# Side-chain substitutions in a minibinder against NirD

The site on NirD, the small subunit of bacterial nitrite reductase, posed a mixed chemical problem. Three glutamates, which are costly to shield from water, lay beside a loop bearing proline, tryptophan and histidine, so a binder had to accommodate negative charges and ring surfaces together.

Target sequence: MADFMKVARTSDIPPGSGKTFEVGDKPIAVFNCDGTFYAIDDTCPHQGGPLGEGEVVGTVVTCPWHEWSYDVRSGVNTDDPTCKVSAYPVKVEGGDVLVAV

Starting minibinder, 87 residues: QNFYFDFGVEFESEEEREIERVIQEIIARVLREELRRHGGRLSKKQIFEVMRRVREEARRRDERYMPVYYDLNKELYLELKRRFLRQ

The two are predicted to dock like this:
């Protein structure tokens, strides 16, 4: 079982945005959706686009390369439920965002 | 038109190349308007607004433009980020 690792301060990820972090040896996208933080794989399974750079609307991120969209809570593609990325536990402690990969 | 982006994407058919030329004109107009509005640089949100406007105008002209738009949009994003992202 992976331990929680600090990836950011809550202030590093403005509400309605996401950012890519290296957690262990994986790129992980972390999103702030109205004060609730979510984490998914950063790598879009289509052709590798960086999900952490994508546009966030509500709890949906859209990959900036070819506009595939994912629910950041579950990692599931919004148009194709057989397409998903892994989602990871997130917690916030003392203003630190921690992710267990 | 002053803006033209060499995206490095090759289209094999003349129809696709003509569609790309139309999309390039849309990009140039939208980008000129947004850069003027925002002082020559764009936030990430404003880059997405440029891309959204281009996509919606291309779709409005002909839904058959959309495969060509999607073949270009990665490179459009990368070029907008490289050249205009406010740092």
């Amino acid at each position: 079982m992976a331990d929680f690792m600090k990836v950011a301060r809550t202030s590093d990820i403005p509400p309605g945005s996401g950012k890519t972090f290296e957690v262990g040896d994986k790129p992980i996208a972390v999103f702030n959706c109205d004060g609730t933080f979510y984490a998914i794989d950063d790598t879009c399974p289509h052709q590798g686009g960086p999900l952490g750079e994508g546009e966030v609307v509500g709890t949906v991120v859209t990959c900036p390369w070819h506009e595939w969209s994912y629910d950041v809570r579950s990692g599931v593609n919004t148009d194709d439920p057989t397409c998903k990325v892994s989602a990871y536990p997130v917690k916030v402690e003392g203003g630190d965002v921690l992710v267990a990969v | 038109q002053n803006f033209y982006f060499d995206f490095g994407v090759e289209f094999e058919s003349e129809e696709e190349r003509e569609i790309e030329r139309v999309i390039q004109e849309i990009i140039a107009r939208v980008l000129r308007e947004e850069l003027r509005r925002h002082g020559g640089r764009l936030s990430k949100k404003q880059i997405f607004e440029v891309m959204r406007r281009v996509r919606e105008e291309a779709r409005r002209r002909d839904e058959r433009y959309m495969p060509v738009y999607y073949d270009l949009n990665k490179e459009l994003y990368l070029e907008l980020k490289r050249r205009f992202l406010r740092q």

Every structure and outcome here came from computation, and none was measured in an experiment.

In the starting model, binder helix 2 placed F48, R52 and R55 against target G54, E55 and E67. Helix 3 brought Y69, N73, K74, Y77 and K81 to target E53, P64, W65 and E67. All substitutions were in the binder, and each variant was compared with the reference, meaning the best design up to that point.

## 1. K74→E

K74→E was predicted to impair binding severely. In helix 3, K74 had rested against target W65 and shared a backbone-to-backbone hydrogen bond with it, whereas the variant could not be placed reliably. Reversing the charge probably introduced repulsion from the acidic site.

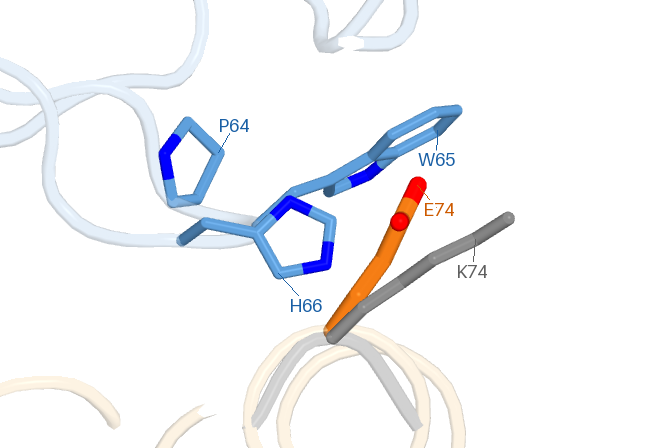
K74→E overlaid on the reference pose, with the old side chain in gray, the new one in orange and target P64, W65 and H66 in blue. The close-ups each come from a single predicted structure, whose polar contacts are dashed; the text goes by what most predictions agree on, which may be fewer bonds.

## 2. K74→Y

K74→Y underperformed by a wide margin in silico. Tyrosine could in principle stack with target W65, but no dependable binding geometry emerged. A broad, rigid ring may have fitted poorly where the flexible lysine chain had lain.

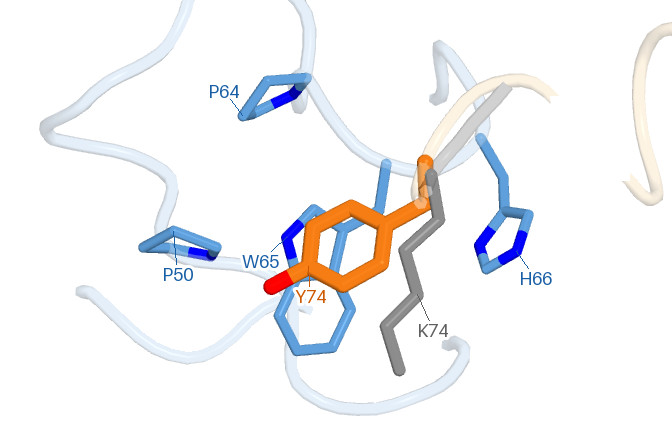
K74→Y overlaid on the reference pose, near target P50, P64, W65 and H66.

## 3. Y77→N

The Y77→N variant was predicted to bind far worse. Y77, in helix 3, had hydrogen-bonded to target E53 while covering P64 and W65. The variant's placement was uncertain, but asparagine was probably too short to reach the carboxylate and too small to replace the ring.

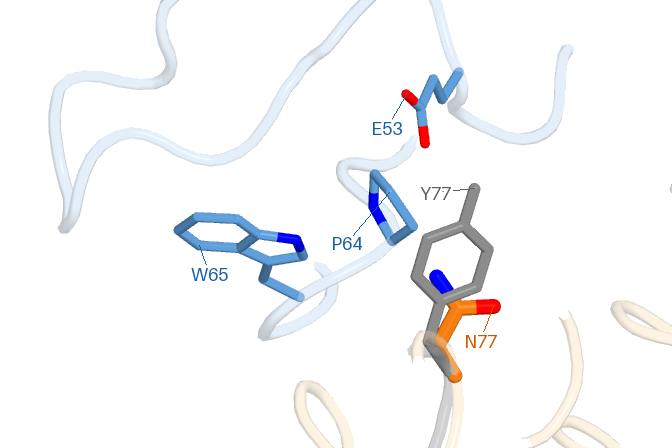
Y77→N superimposed on the reference pose, with target E53, P64 and W65.

## 4. F48→I

F48→I was expected to hurt binding. From helix 2, F48 had lain over target G54 and E55, and the variant lacked a well-defined pose. Glycine leaves the backbone accessible, a surface that a flat ring may cover better than branched isoleucine does.

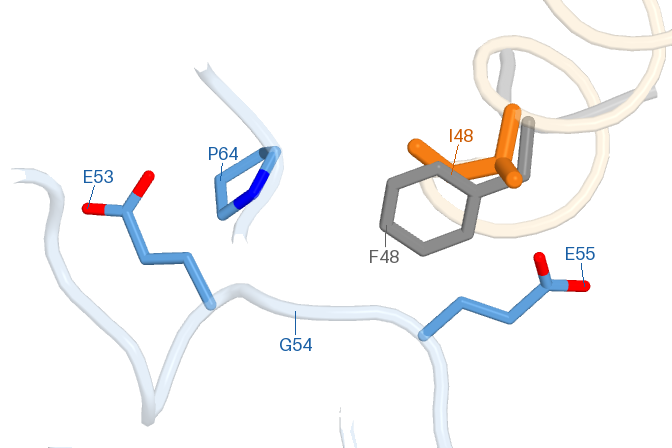
F48→I overlaid on the reference pose, beside target E53, G54, E55 and P64.

## 5. N73→Q

With N73→Q, predicted binding became much worse. N73, in helix 3, had hydrogen-bonded to the backbone of target W65. Glutamine retained the amide, but its extra methylene may have misplaced that group; the modelled complex was too uncertain to confirm this.

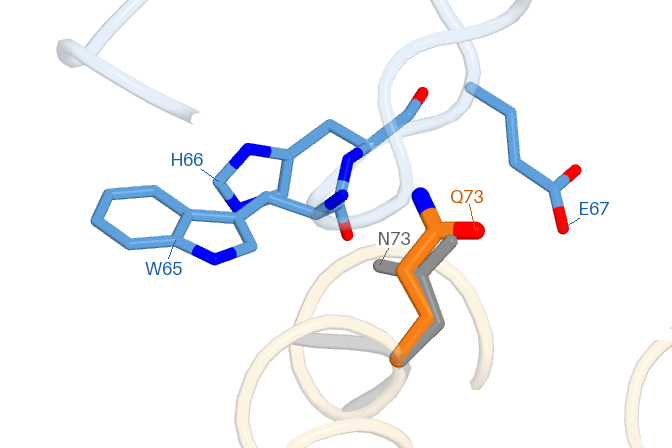
N73→Q laid onto the reference pose, with target W65, H66 and E67.

## 6. F48→N

F48→N underperformed the reference in silico. No trustworthy arrangement replaced the contact between the phenyl ring and target G54 and E55. A small polar amide presumably buried less surface and was harder to remove from water.

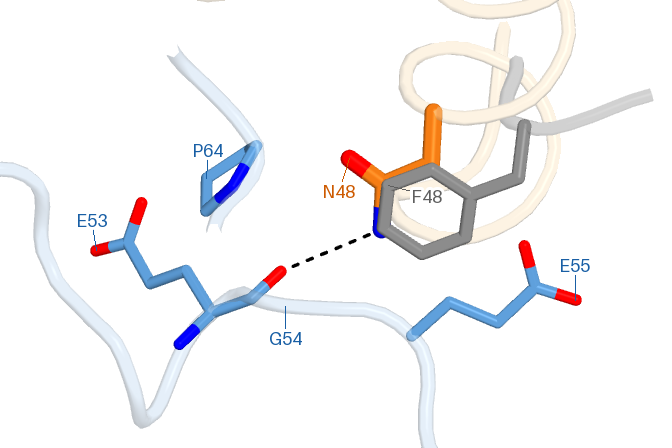
F48→N beside target E53, G54, E55 and P64.

## 7. F48→R

F48→R was predicted to impair binding. Arginine offered a positive charge near target E55, yet the variant had no reliable pose in which to establish a salt bridge. As with isoleucine and asparagine, losing the ring's fit over target G54 and E55 was a plausible cause.

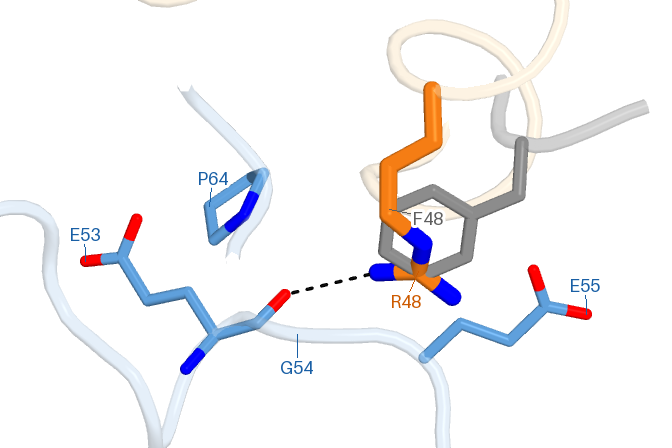
F48→R with target E53, G54, E55 and P64.

## 8. K44→R

The K44→R variant was predicted to bind worse. K44, in helix 2, had only grazed target G18, G52 and E53, and arginine preserved its charge. Those marginal contacts did not explain the decline, or why the binder's position became uncertain.

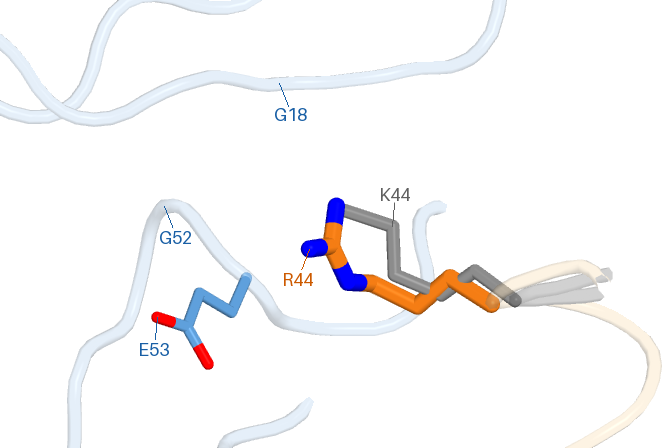
K44→R near target G18, G52 and E53.

## 9. R55→H

R55→H was expected to hurt binding greatly. R55 had extended from helix 2 to lie against target E67 and form a salt bridge with it. Histidine, shorter and mostly uncharged at neutral pH, probably could not sustain that pairing, and no convincing complex was obtained.

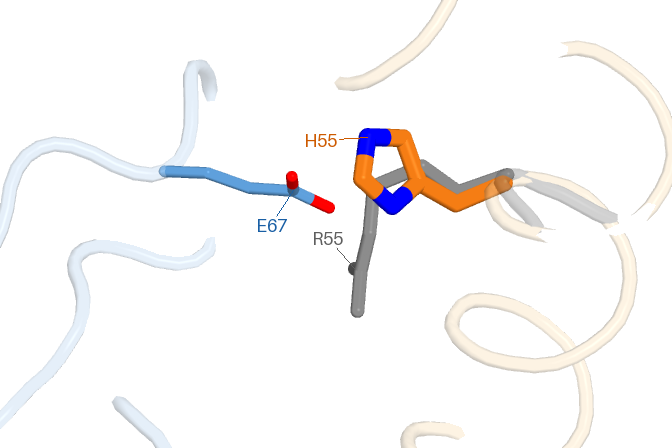
R55→H superimposed on the reference pose, with target E67.

## 10. K74→I

K74→I underperformed in silico, though less severely than glutamate or tyrosine at this position. The binder's placement was unresolved, so it was unclear whether isoleucine kept lysine's contact with target W65. An aliphatic side chain may have been a partial substitute, lacking lysine's reach and charge.

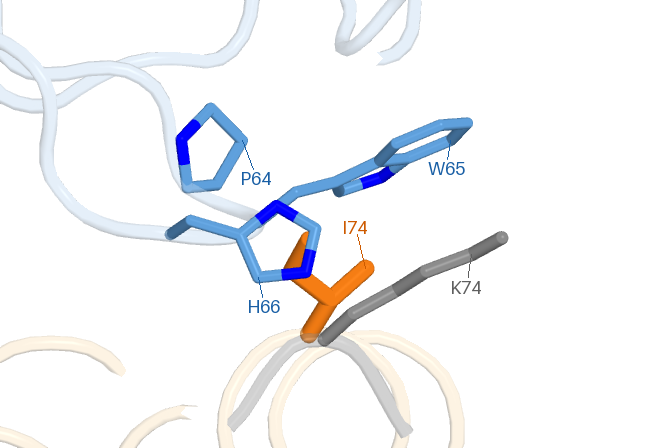
K74→I overlaid on the reference pose, with target P64, W65 and H66.

## 11. K81→H

Binding was predicted to worsen with K81→H. K81, in helix 3, had formed a salt bridge with target E53, while the variant's contacts could not be assigned with confidence. As at binder position 55, histidine likely lacked the length and charge to pair well with a glutamate.

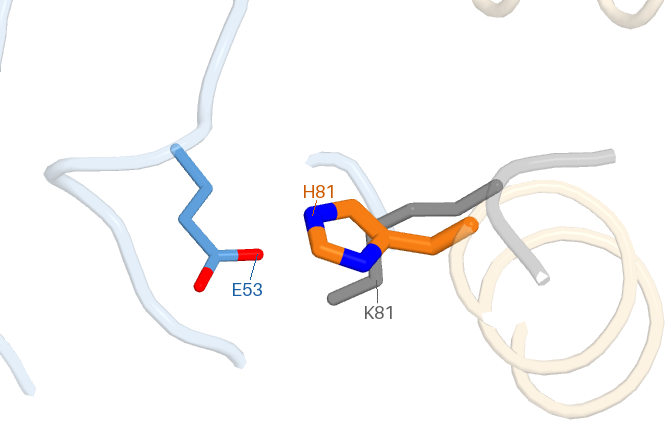
K81→H near target E53.

## 12. K74→F

K74→F was predicted to impair binding sharply. The lysine's contact with target W65 gave way to an ill-defined complex. Since phenylalanine and tyrosine fared similarly, aromatic bulk seemed a likelier problem here than the tyrosine hydroxyl.

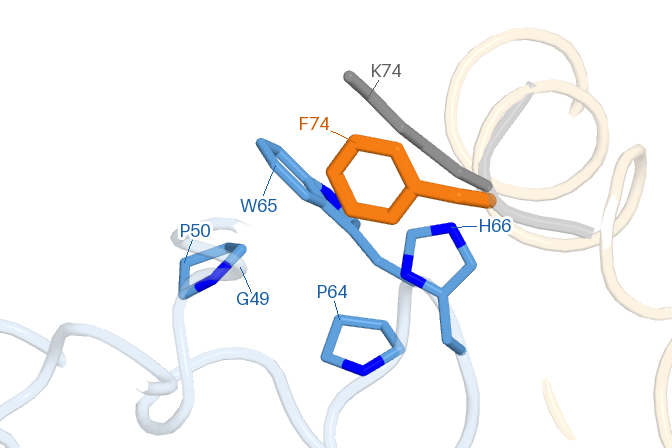
K74→F laid onto the reference pose, with target G49, P50, P64, W65 and H66.

## 13. Y77→F

Y77→F greatly underperformed in silico. The substitution kept the ring that had covered target P64 and W65 but removed the hydroxyl bonded to E53, and the binder no longer docked convincingly. This suggested that the starting interface depended heavily on that hydrogen bond.

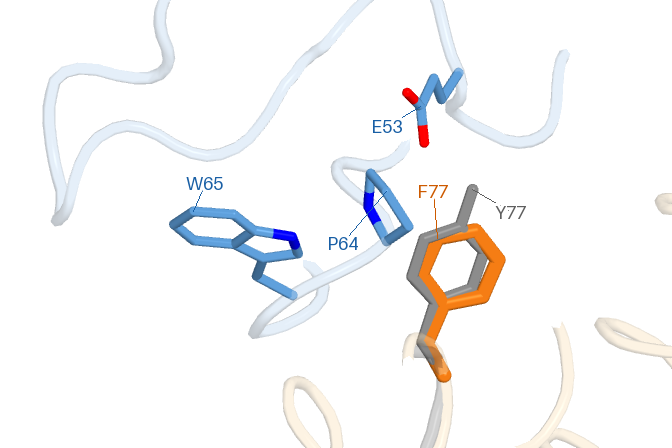
Y77→F overlaid on the reference pose, with target E53, P64 and W65.

## 14. E56→D

E56→D outperformed the starting design in silico and became the reference. Neither glutamate nor the shorter aspartate at this helix 2 position made a persistent contact with the target. Elsewhere, binder Y70 gained a hydrogen bond to target E67. The benefit may therefore have been indirect, perhaps through a small adjustment between the helices, although the contacts did not reveal a mechanism.

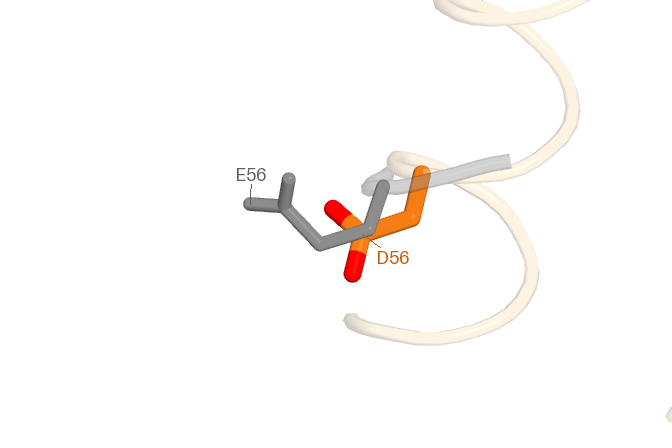
E56→D, with no target residue close enough to be drawn.

## 15. K74→V

Added to the D56 reference, K74→V was expected to hurt binding. Valine sat against target W65 and H66, but the backbone hydrogen bond between position 74 and W65 was absent. Binder N73 gained a hydrogen bond to the W65 backbone relative to this reference, apparently without making up the difference. Like isoleucine, valine seemed an incomplete replacement for a long, positively charged chain.

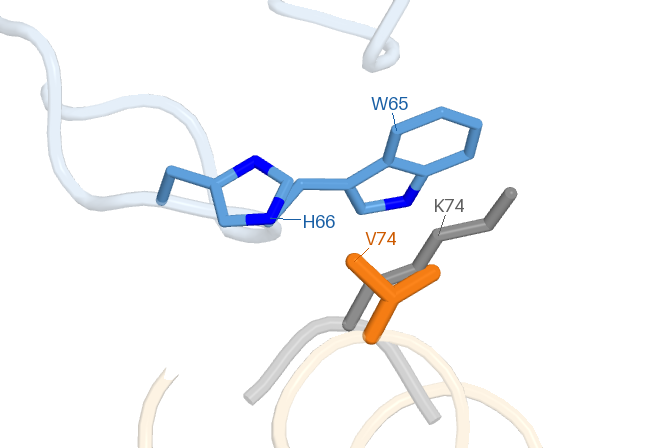
K74→V beside target W65 and H66.

## 16. E75→D

E75→D left predicted binding essentially unchanged and was not carried forward. Neither side chain at this helix 3 position engaged the target consistently. Shortening a glutamate that lacked target contacts was thus no general route to improvement.

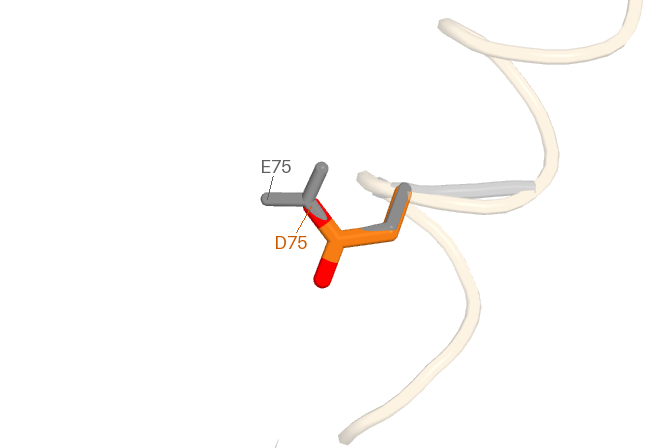
E75→D, with no target residue near enough to appear.

## 17. N73→R

N73→R was predicted to improve binding substantially, and it joined D56 in the new reference. In the preceding reference, N73 had only brushed target P64, W65, H66 and E67. Arginine hydrogen-bonded to the backbones of P64 and W65, lay against W65 and E67, and formed a salt bridge with E67.

A guanidinium group carries a positive charge and several hydrogen-bond donors, which probably let one side chain serve both the loop's carbonyls and the neighboring carboxylate. Neutral glutamine had fared badly here in the starting design, suggesting that added length alone was insufficient.

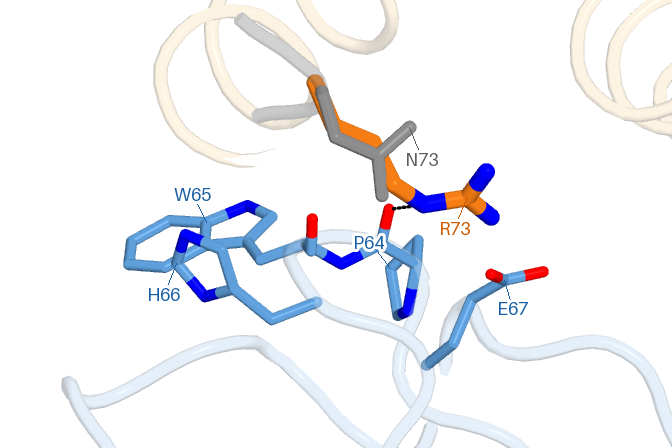
N73→R with target P64, W65, H66 and E67.

## 18. F48→Y

On the reference carrying D56 and R73, F48→Y was predicted to make binding far worse. F48 had covered target G54, E55 and P64, whereas the variant yielded no credible pose. The added hydroxyl may have crowded this surface or been buried without a partner. Together with the earlier substitutions, this pointed to a close fit for an unsubstituted phenyl ring.

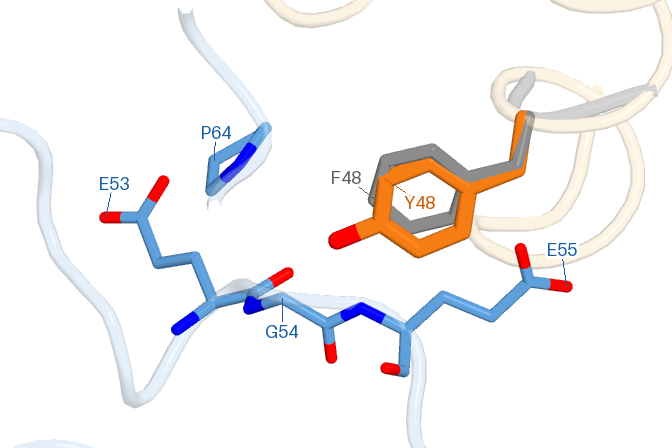
F48→Y superimposed on the reference pose, with target E53, G54, E55 and P64.

## 19. Y77→F

Y77→F, now made alongside D56 and R73, underperformed in silico. Phenylalanine kept the contact with target P64 but lost the hydrogen bond to E53, and binder R73 also lost its bond to the backbone of target W65. The penalty was smaller than in the starting design, possibly because the added contacts elsewhere held the binder in place.

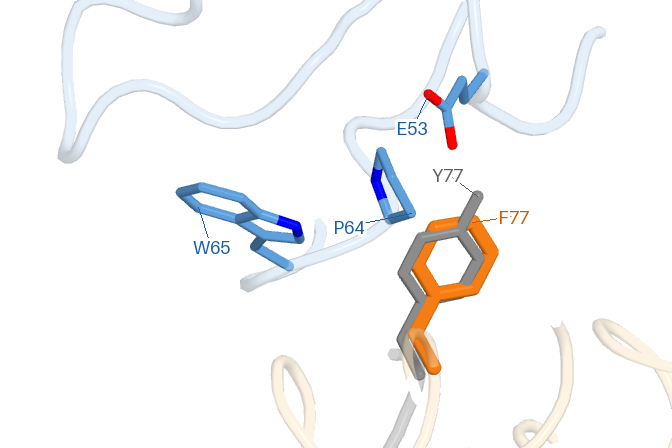
Y77→F beside target E53, P64 and W65.

## The resulting design and the preferences of the site

The best design was E56→D + N73→R, which was predicted to bind far better than the starting design and had a confidently modelled interface.

Final sequence: QNFYFDFGVEFESEEEREIERVIQEIIARVLREELRRHGGRLSKKQIFEVMRRVRDEARRRDERYMPVYYDLRKELYLELKRRFLRQ

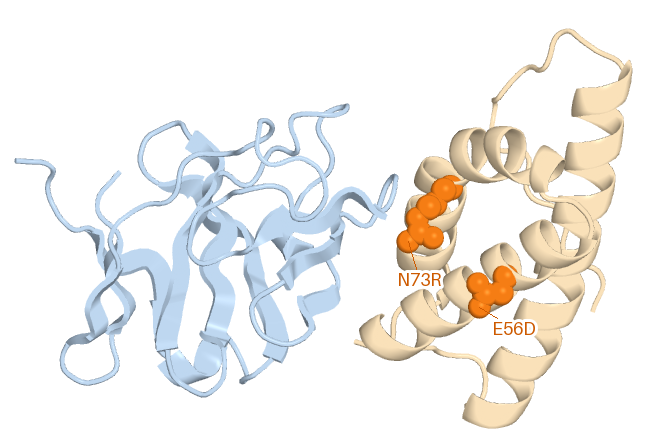
The whole final complex, with the target in pale blue, the binder in pale orange and the side chains from E56→D + N73→R as orange spheres.

The predictions favored a long, positively charged partner for each target glutamate: binder K81 for E53, R52 for E55, and R55 and R73 for E67. The role of R52 rested on modelled contacts alone, since it was never substituted. Arginine suited position 73 especially well, apparently because it also engaged the backbone of target P64 and W65. Aspartate was preferred to glutamate at binder position 56, and in the final model binder Y70 lay against target H66 and E67 and hydrogen-bonded to the latter.

For packing, the predictions favored phenylalanine at binder position 48 over target G54, E55 and P64, and lysine at 74 against target W65. At 77 they favored tyrosine, with its ring on target P64 and its hydroxyl bonded to E53.

They disfavored histidine at binder positions 55 and 81, and acidic, aromatic or, less strongly, branched aliphatic residues at 74. Even the conservative K44→R, F48→Y, N73→Q and Y77→F were expected to hurt, so the models favored keeping the particular shape and hydrogen-bonding groups that fitted this site over exchanges based on chemical resemblance.